Scientist: The target is acyl carrier protein from Pseudomonas: MNRNEIQQHVFNTIGRILVDKSEIHEDSSFKDLMLDEDDVNELFKQLQDDYGFEFPAAVKLRAVEKPEELILPMLVDLILMLKKDQPKRSGEKTEGTSKE

The starting design is a nanobody, numbered sequentially along its chain: QVQLVETGGGLVQAGGSLRLSCAASGNIFDLLLMGWFRQAPGKQRELVAAIIGEDIIFYADSVKGRFTISRDNTKGSVYLQMNSLKPEDTAVYYCAAIALDPDGVTELYWGRGTQVTVSS

Folding the sequences together gives this model.
């Protein structure tokens, strides 16, 4: 999955979470998006489920405590770095296991 | 354009230590993340350690307590002190960085890698 696909998926995920339709720009910070703690937790949970990895707990904490320091390009690059390049045959661990 | 250059790899006996260094150069406004990945033959690349900003540090479970990541902001450098090395630490180690340029553009960069070999 290339960076543009990850970026678009991140934008789509945020769009589903934001009820009041804050504008999403390519360089938005978590502060610009006005994500509260529940929104941040939901966003990270969905991205972890979708890409099959866990963000470090310190990243999630920083997103809540200093949201101006986490911008969308950094989040996209973090996913690109942390996702595993695995065959699709493997099931990914989630609270509800997906199998094919 | 940003370049990452790793140094410090080599051959060491089990229980020994190595220190890896990585220097970033180029058109950099800020280094948002620096870190180390490794890839053993026949295995996928895995995260070893990363520093996000100046104070968020992550380690893979397999290296906690043995490896220490640090950063020198004045040199744009990241270091990995590897102690109590085991044969299973044998891999090519890659420096990675997320860099912000003065125009506000972020990109992910990788170094060429440095070989670490731990013999029993």
């Amino acid at each position: 999955m290339n960076r543009n696909e990850i970026q678009q998926h991140v934008f789509n995920t945020i769009g589903r979470i934001l009820v009041d339709k804050s504008e999403i720009h390519e360089d938005s910070s978590f502060k610009d998006l006005m994500l509260d703690e529940d929104d941040v937790n939901e966003l990270f949970k969905q991205l972890q489920d979708d890409y099959g990895f866990e963000f470090p707990a310190a990243v999630k904490l920083r997103a809540v405590e200093k949201p101006e320091e986490l911008i969308l390009p950094m989040l996209v690059d973090l996913i690109l770095m942390l996702k595993k390049d695995q065959p699709k045959r493997s099931g990914e661990k989630t609270e509800g296991t997906s199998k094919e | 354009q940003v370049q990452l250059v790793e140094t410090g790899g080599g051959l060491v006996q089990a229980g020994g230590s190595l220190r890896l260094s990585c220097a970033a150069s180029g058109n950099i406004f800020d280094l948002l993340l620096m870190g180390w990945f490794r890839q053993a033959p026949g295995k996928q690349r895995e995260l070893v350690a990363a520093i996000i900003g100046e104070d968020i540090i992550f380690y893979a479970d397999s290296v906690k307590g043995r490896f220490t990541i640090s950063r020198d902001n004045t040199k744009g450098s990241v270091y990995l002190q590897m102690n109590s090395l085991k044969p299973e630490d044998t891999a090519v180690y890659y420096c990675a960085a997320i860099a912000l340029d003065p125009d506000g553009v972020t990109e992910l960069y990788w170094g060429r890698g440095t070989q670490v070999t731990v013999s029993s």

How does it sit?

Colleague: It has no reliable placement on the target. Every structure and outcome here is computed by a model, with no binding measured.

Scientist: What do E54N and I57A do in the binder's CDR2?

Colleague: Predicted affinity is higher, and this candidate becomes the template. A pose emerges, but N54 makes no lasting contact and A57 only grazes target A58, so the contacts don't explain the gain.

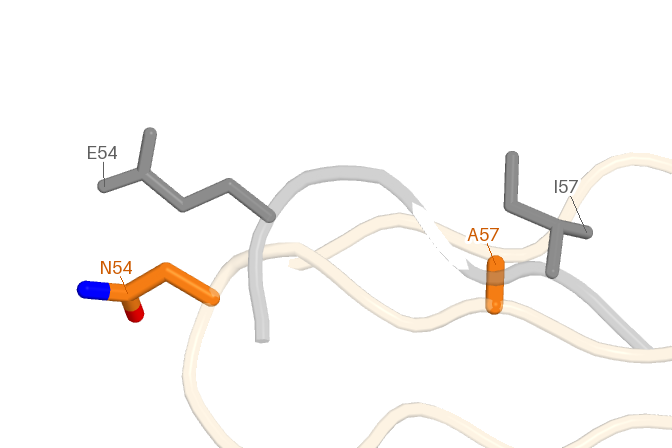
E54N and I57A, with old side chains gray and new ones orange; target residues, blue in these close-ups, are too distant to appear here. These views use one predicted model apiece and draw its polar contacts as dashes; the description keeps to bonds found in a majority of the models.

Scientist: And A96T with T106P in CDR3?

Colleague: That scores below the template. Binder A96 brushes target M81 and T106 rests against target R3, whereas the candidate has no dependable pose. Proline may constrain the loop, though either substitution could be responsible.

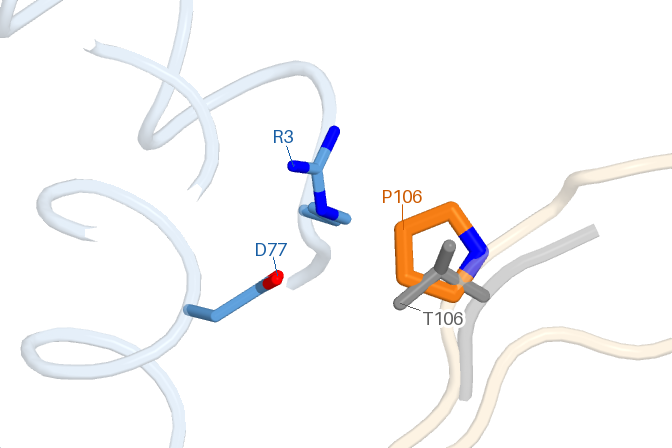
T106P overlaid on the template's pose, with target R3 and D77.

Scientist: What about A57S and F58I in CDR2?

Colleague: Predicted binding is weaker. S57 loses the light touch on target A58. Binder F58 covers target P56, V59 and L78, while isoleucine keeps only P56. The pose shifts, adding a contact with target P73 but losing others at L78 and L80. The ring's breadth may matter.

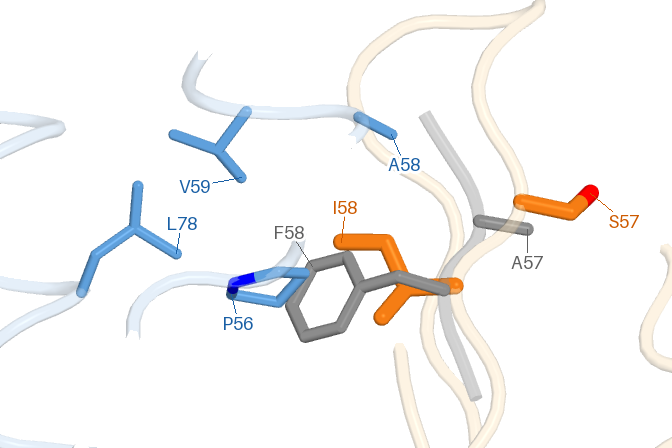
F58I and A57S with target P56, A58, V59 and L78.

Scientist: I98E on its own, in CDR3?

Colleague: It is expected to reduce affinity. Binder I98 lies against target D77 and L80, and with glutamate the pose becomes uncertain. An acid plausibly repels D77 and offers leucine little nonpolar surface.

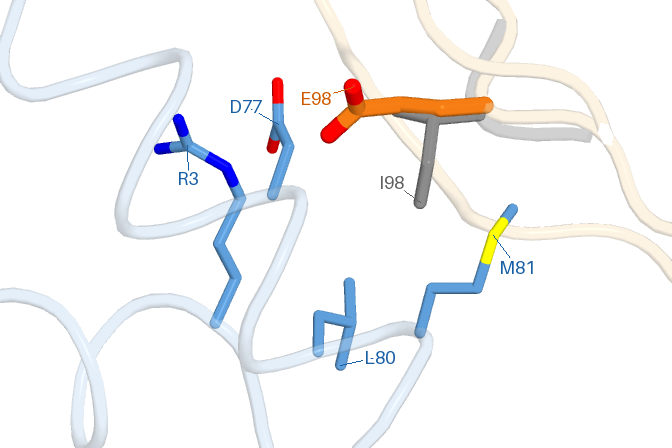
I98E overlaid on the template's pose, with target R3, D77, L80 and M81.

Scientist: How about L33I in CDR1 with I52E in CDR2?

Colleague: Predicted affinity is far lower, with no settled pose. Binder L33 meets target D77, L78 and M81, and I52 also meets L78. Altered branching and a new charge could each disturb this largely hydrophobic contact.

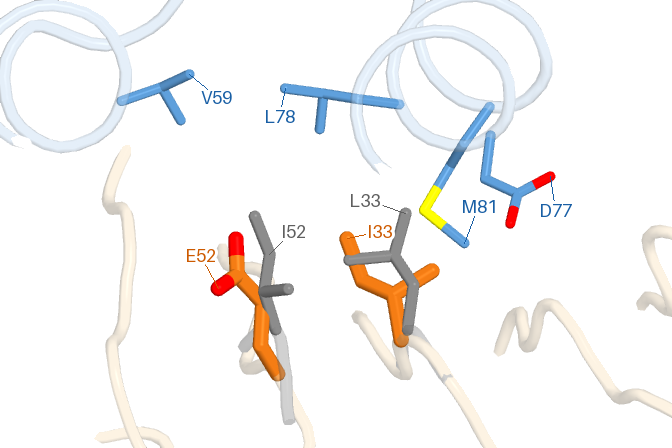
L33I and I52E overlaid on the template's pose, with target V59, D77, L78 and M81.

Scientist: And L33F with I98D?

Colleague: The pair scores below the template. Both original residues lean on the target helix around D77, and the candidate cannot be placed reliably. Aspartate may repel D77, as glutamate might, but the bulkier F33 could contribute too.

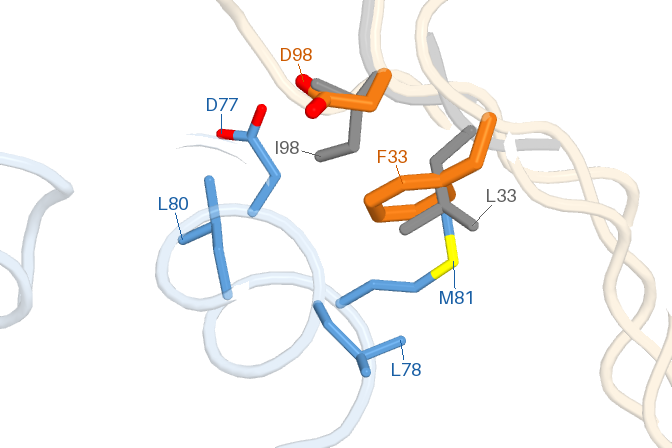
L33F and I98D overlaid on the template's pose, with target D77, L78, L80 and M81.

Scientist: What happens with I56E and F58Y in CDR2?

Colleague: Predicted binding is much weaker, and the pose is unresolved. Binder I56 lies along target R62, and F58 sits on target P56, V59 and L78. Glutamate could in principle pair with arginine, but adding polarity at both positions may spoil the packing.

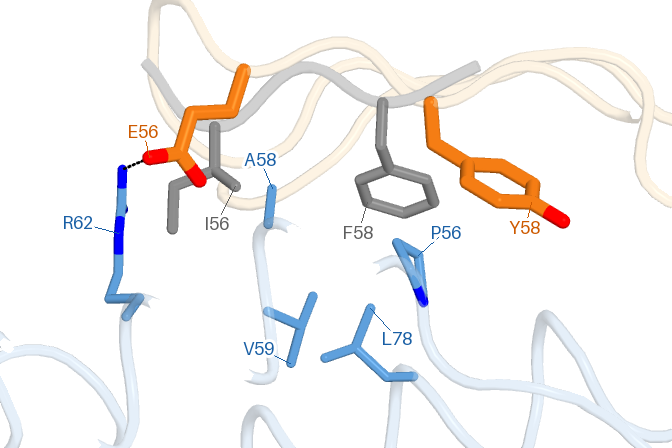
F58Y and I56E with target P56, A58, V59, R62 and L78.

Scientist: A57K in CDR2 with A97E in CDR3?

Colleague: Predicted affinity is lower. These binder alanines just reach target A58 and M81, respectively, and the candidate has no firm placement. Long, charged side chains may fit poorly beside those nonpolar residues.

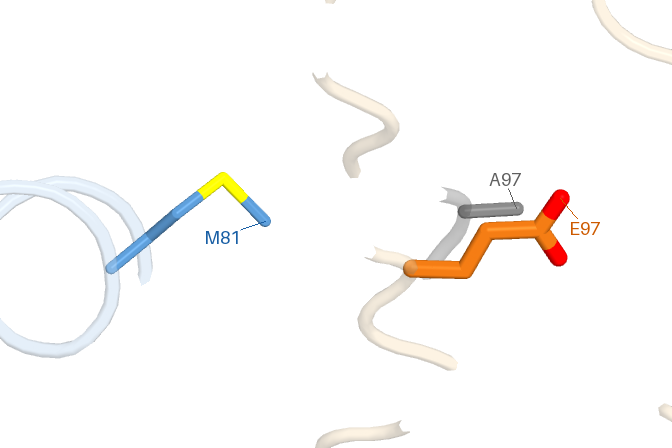
A97E with target M81.

Scientist: What of D55M in CDR2 and D103G in CDR3?

Colleague: Together they are expected to reduce affinity. Binder D55 forms a salt bridge with target R62, while methionine finds no steady partner. Position 103 makes no lasting contact either way. The lost bridge is a possible cause, though glycine could also loosen CDR3.

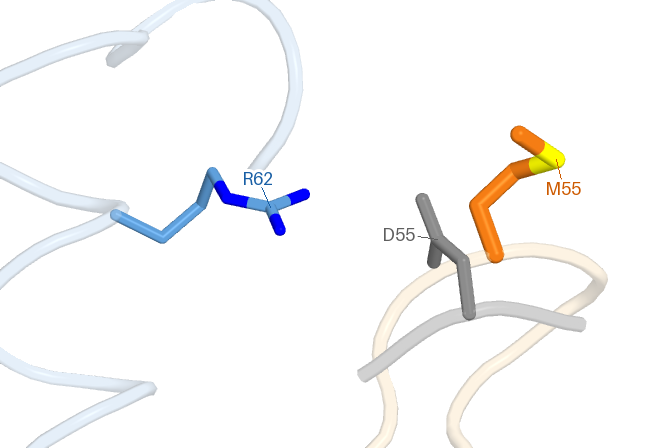
D55M with target R62.

Scientist: And I56L alone?

Colleague: Predicted binding is stronger, so L56 joins N54 and A57 in the template. Isoleucine packs against target R62, while leucine also reaches A58 and V59. Moving the branch farther from the backbone seems to improve the fit.

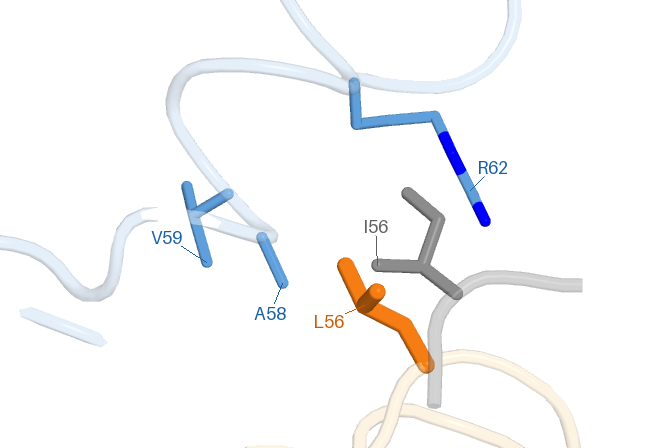
I56L with target A58, V59 and R62.

Scientist: How do F58V and, in CDR3, L108S fare?

Colleague: They score far below the template. Valine retains target P56 but gives up V59 and L78, and serine only skims target L80 and M81, where leucine packs. In the shifted pose, binder W110 gains target M81 and binder L56 loses V59. Both substitutions remove hydrophobic surface, which probably accounts for the drop.

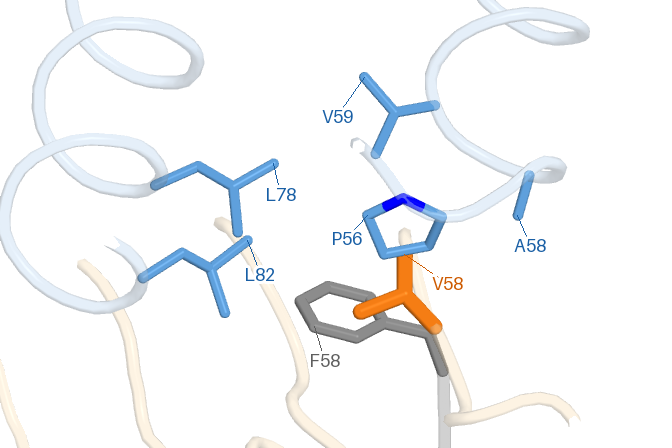
F58V with target P56, A58, V59, L78 and L82.

Scientist: L56Q with A97M?

Colleague: Predicted affinity is much lower, and no clear pose remains. Polar glutamine may be a poor substitute for leucine against target A58, V59 and R62. Methionine could also crowd target M81, which binder A97 only brushes.

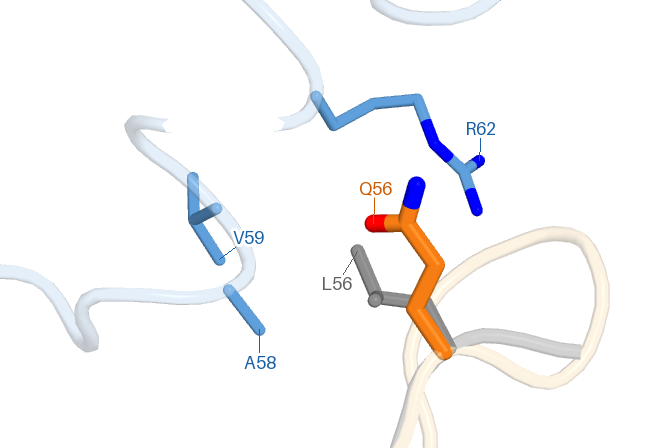
L56Q overlaid on the template's pose, with target A58, V59 and R62.

Scientist: What does E107Y do in CDR3?

Colleague: Predicted affinity is about unchanged, and the template stays. Glutamate has no steady partner, while tyrosine lies against target K99. The pose shifts: binder L32 and L33 gain target M74, and D55 pairs with target K66, but contacts with target L78 and V59 are lost. These changes may cancel out.

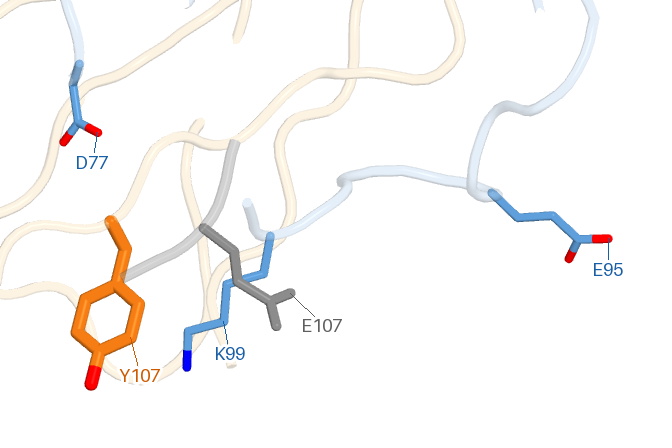
E107Y with target D77, E95 and K99.

Scientist: And G35N in CDR1 with D55Y?

Colleague: They are expected to reduce affinity sharply, and the placement becomes unreliable. Binder G35 lightly touches target M81, so asparagine may lack room. Tyrosine removes D55's like-charge proximity to target E69, but also its ability to form a salt bridge with R62.

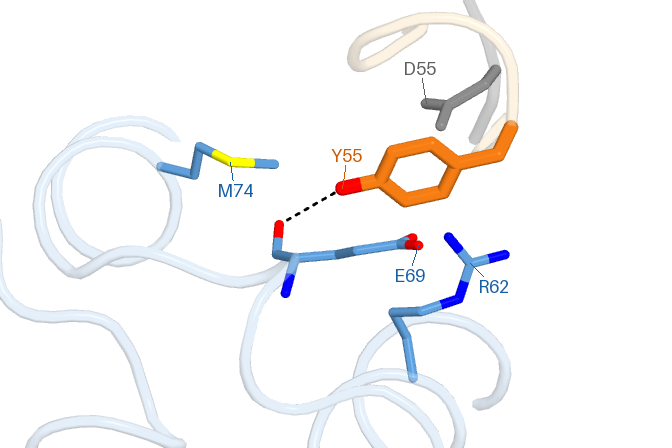
D55Y with target R62, E69 and M74.

Scientist: What about D55E with L108H?

Colleague: Predicted binding is far weaker, without a trustworthy pose. Glutamate keeps the charge that pairs with target R62, but its length could bring it nearer target E69. Histidine is more polar than the leucine resting on target L80 and M81. Their effects can't be separated.

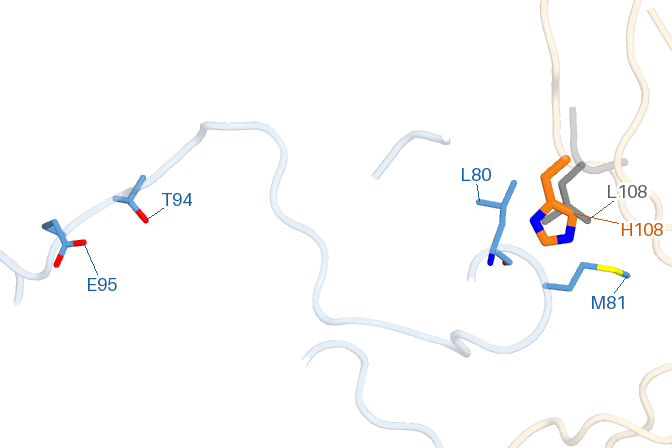
L108H with target L80, M81, T94 and E95.

Scientist: L56V together with F58I?

Colleague: This candidate scores far below the template. Valine loses target V59 and only grazes A58 and R62. Isoleucine meets target P56 and A58 but not V59 or L78. The binder shifts, making new contacts through L32 and I52 while losing others at target L78 and L80. The smaller side chains probably leave the patch underfilled.

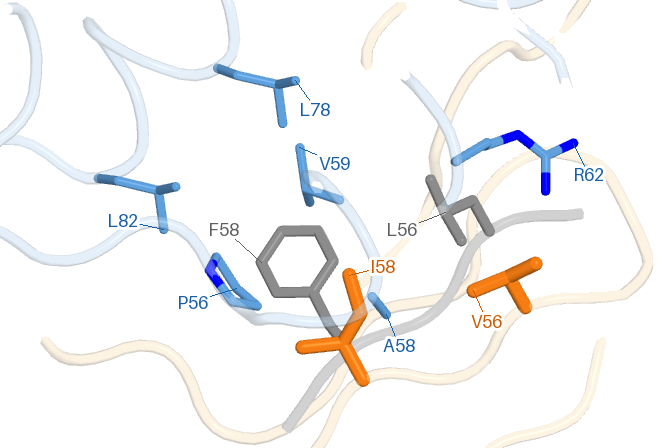
F58I and L56V with target P56, A58, V59, R62, L78 and L82.

Scientist: And L33S with I52K?

Colleague: It scores about level with the template, which is retained. The pose is different, with both positions leaving target L78. Binder S33 packs against target M81 and hydrogen-bonds to its backbone. K52 meets target L82, hydrogen-bonds to K83's backbone despite their like charges, and forms a salt bridge with D85. Polar residues thus seem tolerable here in another arrangement.

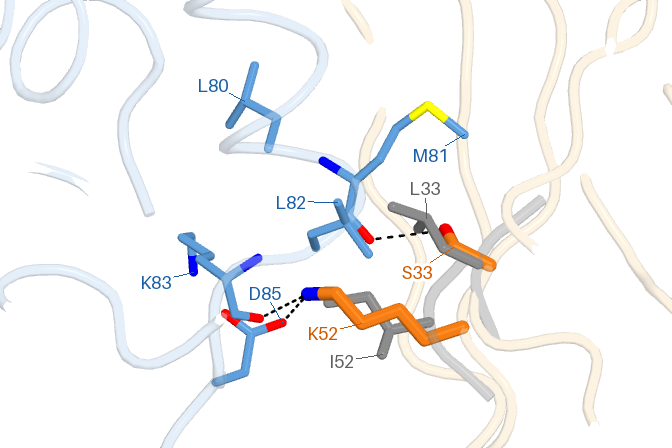
I52K and L33S, with the old binder overlaid on the new pose, beside target L80, M81, L82, K83 and D85.

Scientist: What do I52F and I98V do?

Colleague: Predicted affinity is higher, and both are kept. Binder F52 covers target M74 and L78, as isoleucine does, while V98 adds target M81 to D77 and L80. As the pose shifts, binder L32 gains target D77, binder F58 gains target A58, and binder L56 moves to target M74. Binder D55 loses both its R62 bridge and its proximity to target E69. Better nonpolar fit is a plausible reason, but neither substitution can be credited alone.

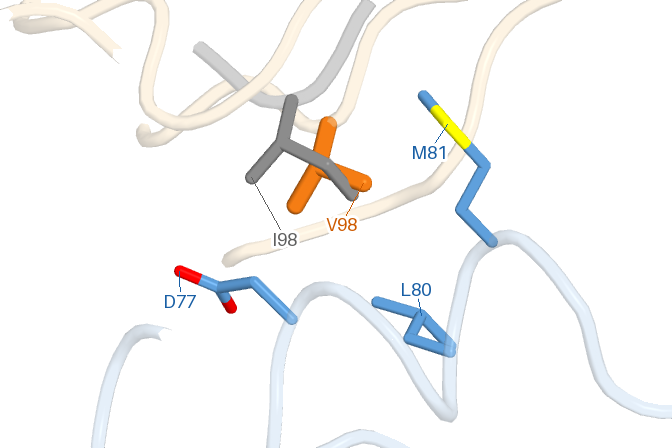
I98V with target D77, L80 and M81.

Scientist: Which design is best overall?

Colleague: That one, carrying I52F, E54N, I56L, I57A and I98V. Its modelled interface is confident, and its predicted binding is far stronger than the start's. Its sequence is: QVQLVETGGGLVQAGGSLRLSCAASGNIFDLLLMGWFRQAPGKQRELVAAIFGNDLAFYADSVKGRFTISRDNTKGSVYLQMNSLKPEDTAVYYCAAVALDPDGVTELYWGRGTQVTVSS

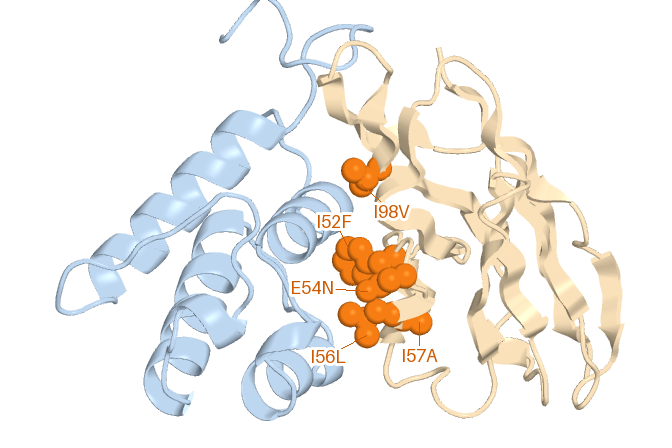
The final complex, with the target pale blue, the binder pale orange and side chains that differ from the start as orange spheres.

Scientist: So what does this target want from a binder?

Colleague: The predictions favor hydrophobic coverage of the target's helical surface at M74, D77, L78, L80, M81 and L82. Binder L32, L33, F52, L56, V98 and L108 provide it, helped by framework F37 and L47. Binder F58 covers target A58, V59 and R62, and T106 rests on target R3.

They favor leucine at binder position 56, phenylalanine at 58 and, as a pair, phenylalanine at 52 with valine at 98. They disfavor acids at 98, beside target D77. With less certainty, because those substitutions come in pairs, they also disfavor smaller or more polar residues at 56 and 58, polar ones at 108, and larger ones at 35 and 97. Candidates replacing binder D55 all score lower, yet the best design does without its salt bridge, so well-fitted nonpolar packing appears to matter most.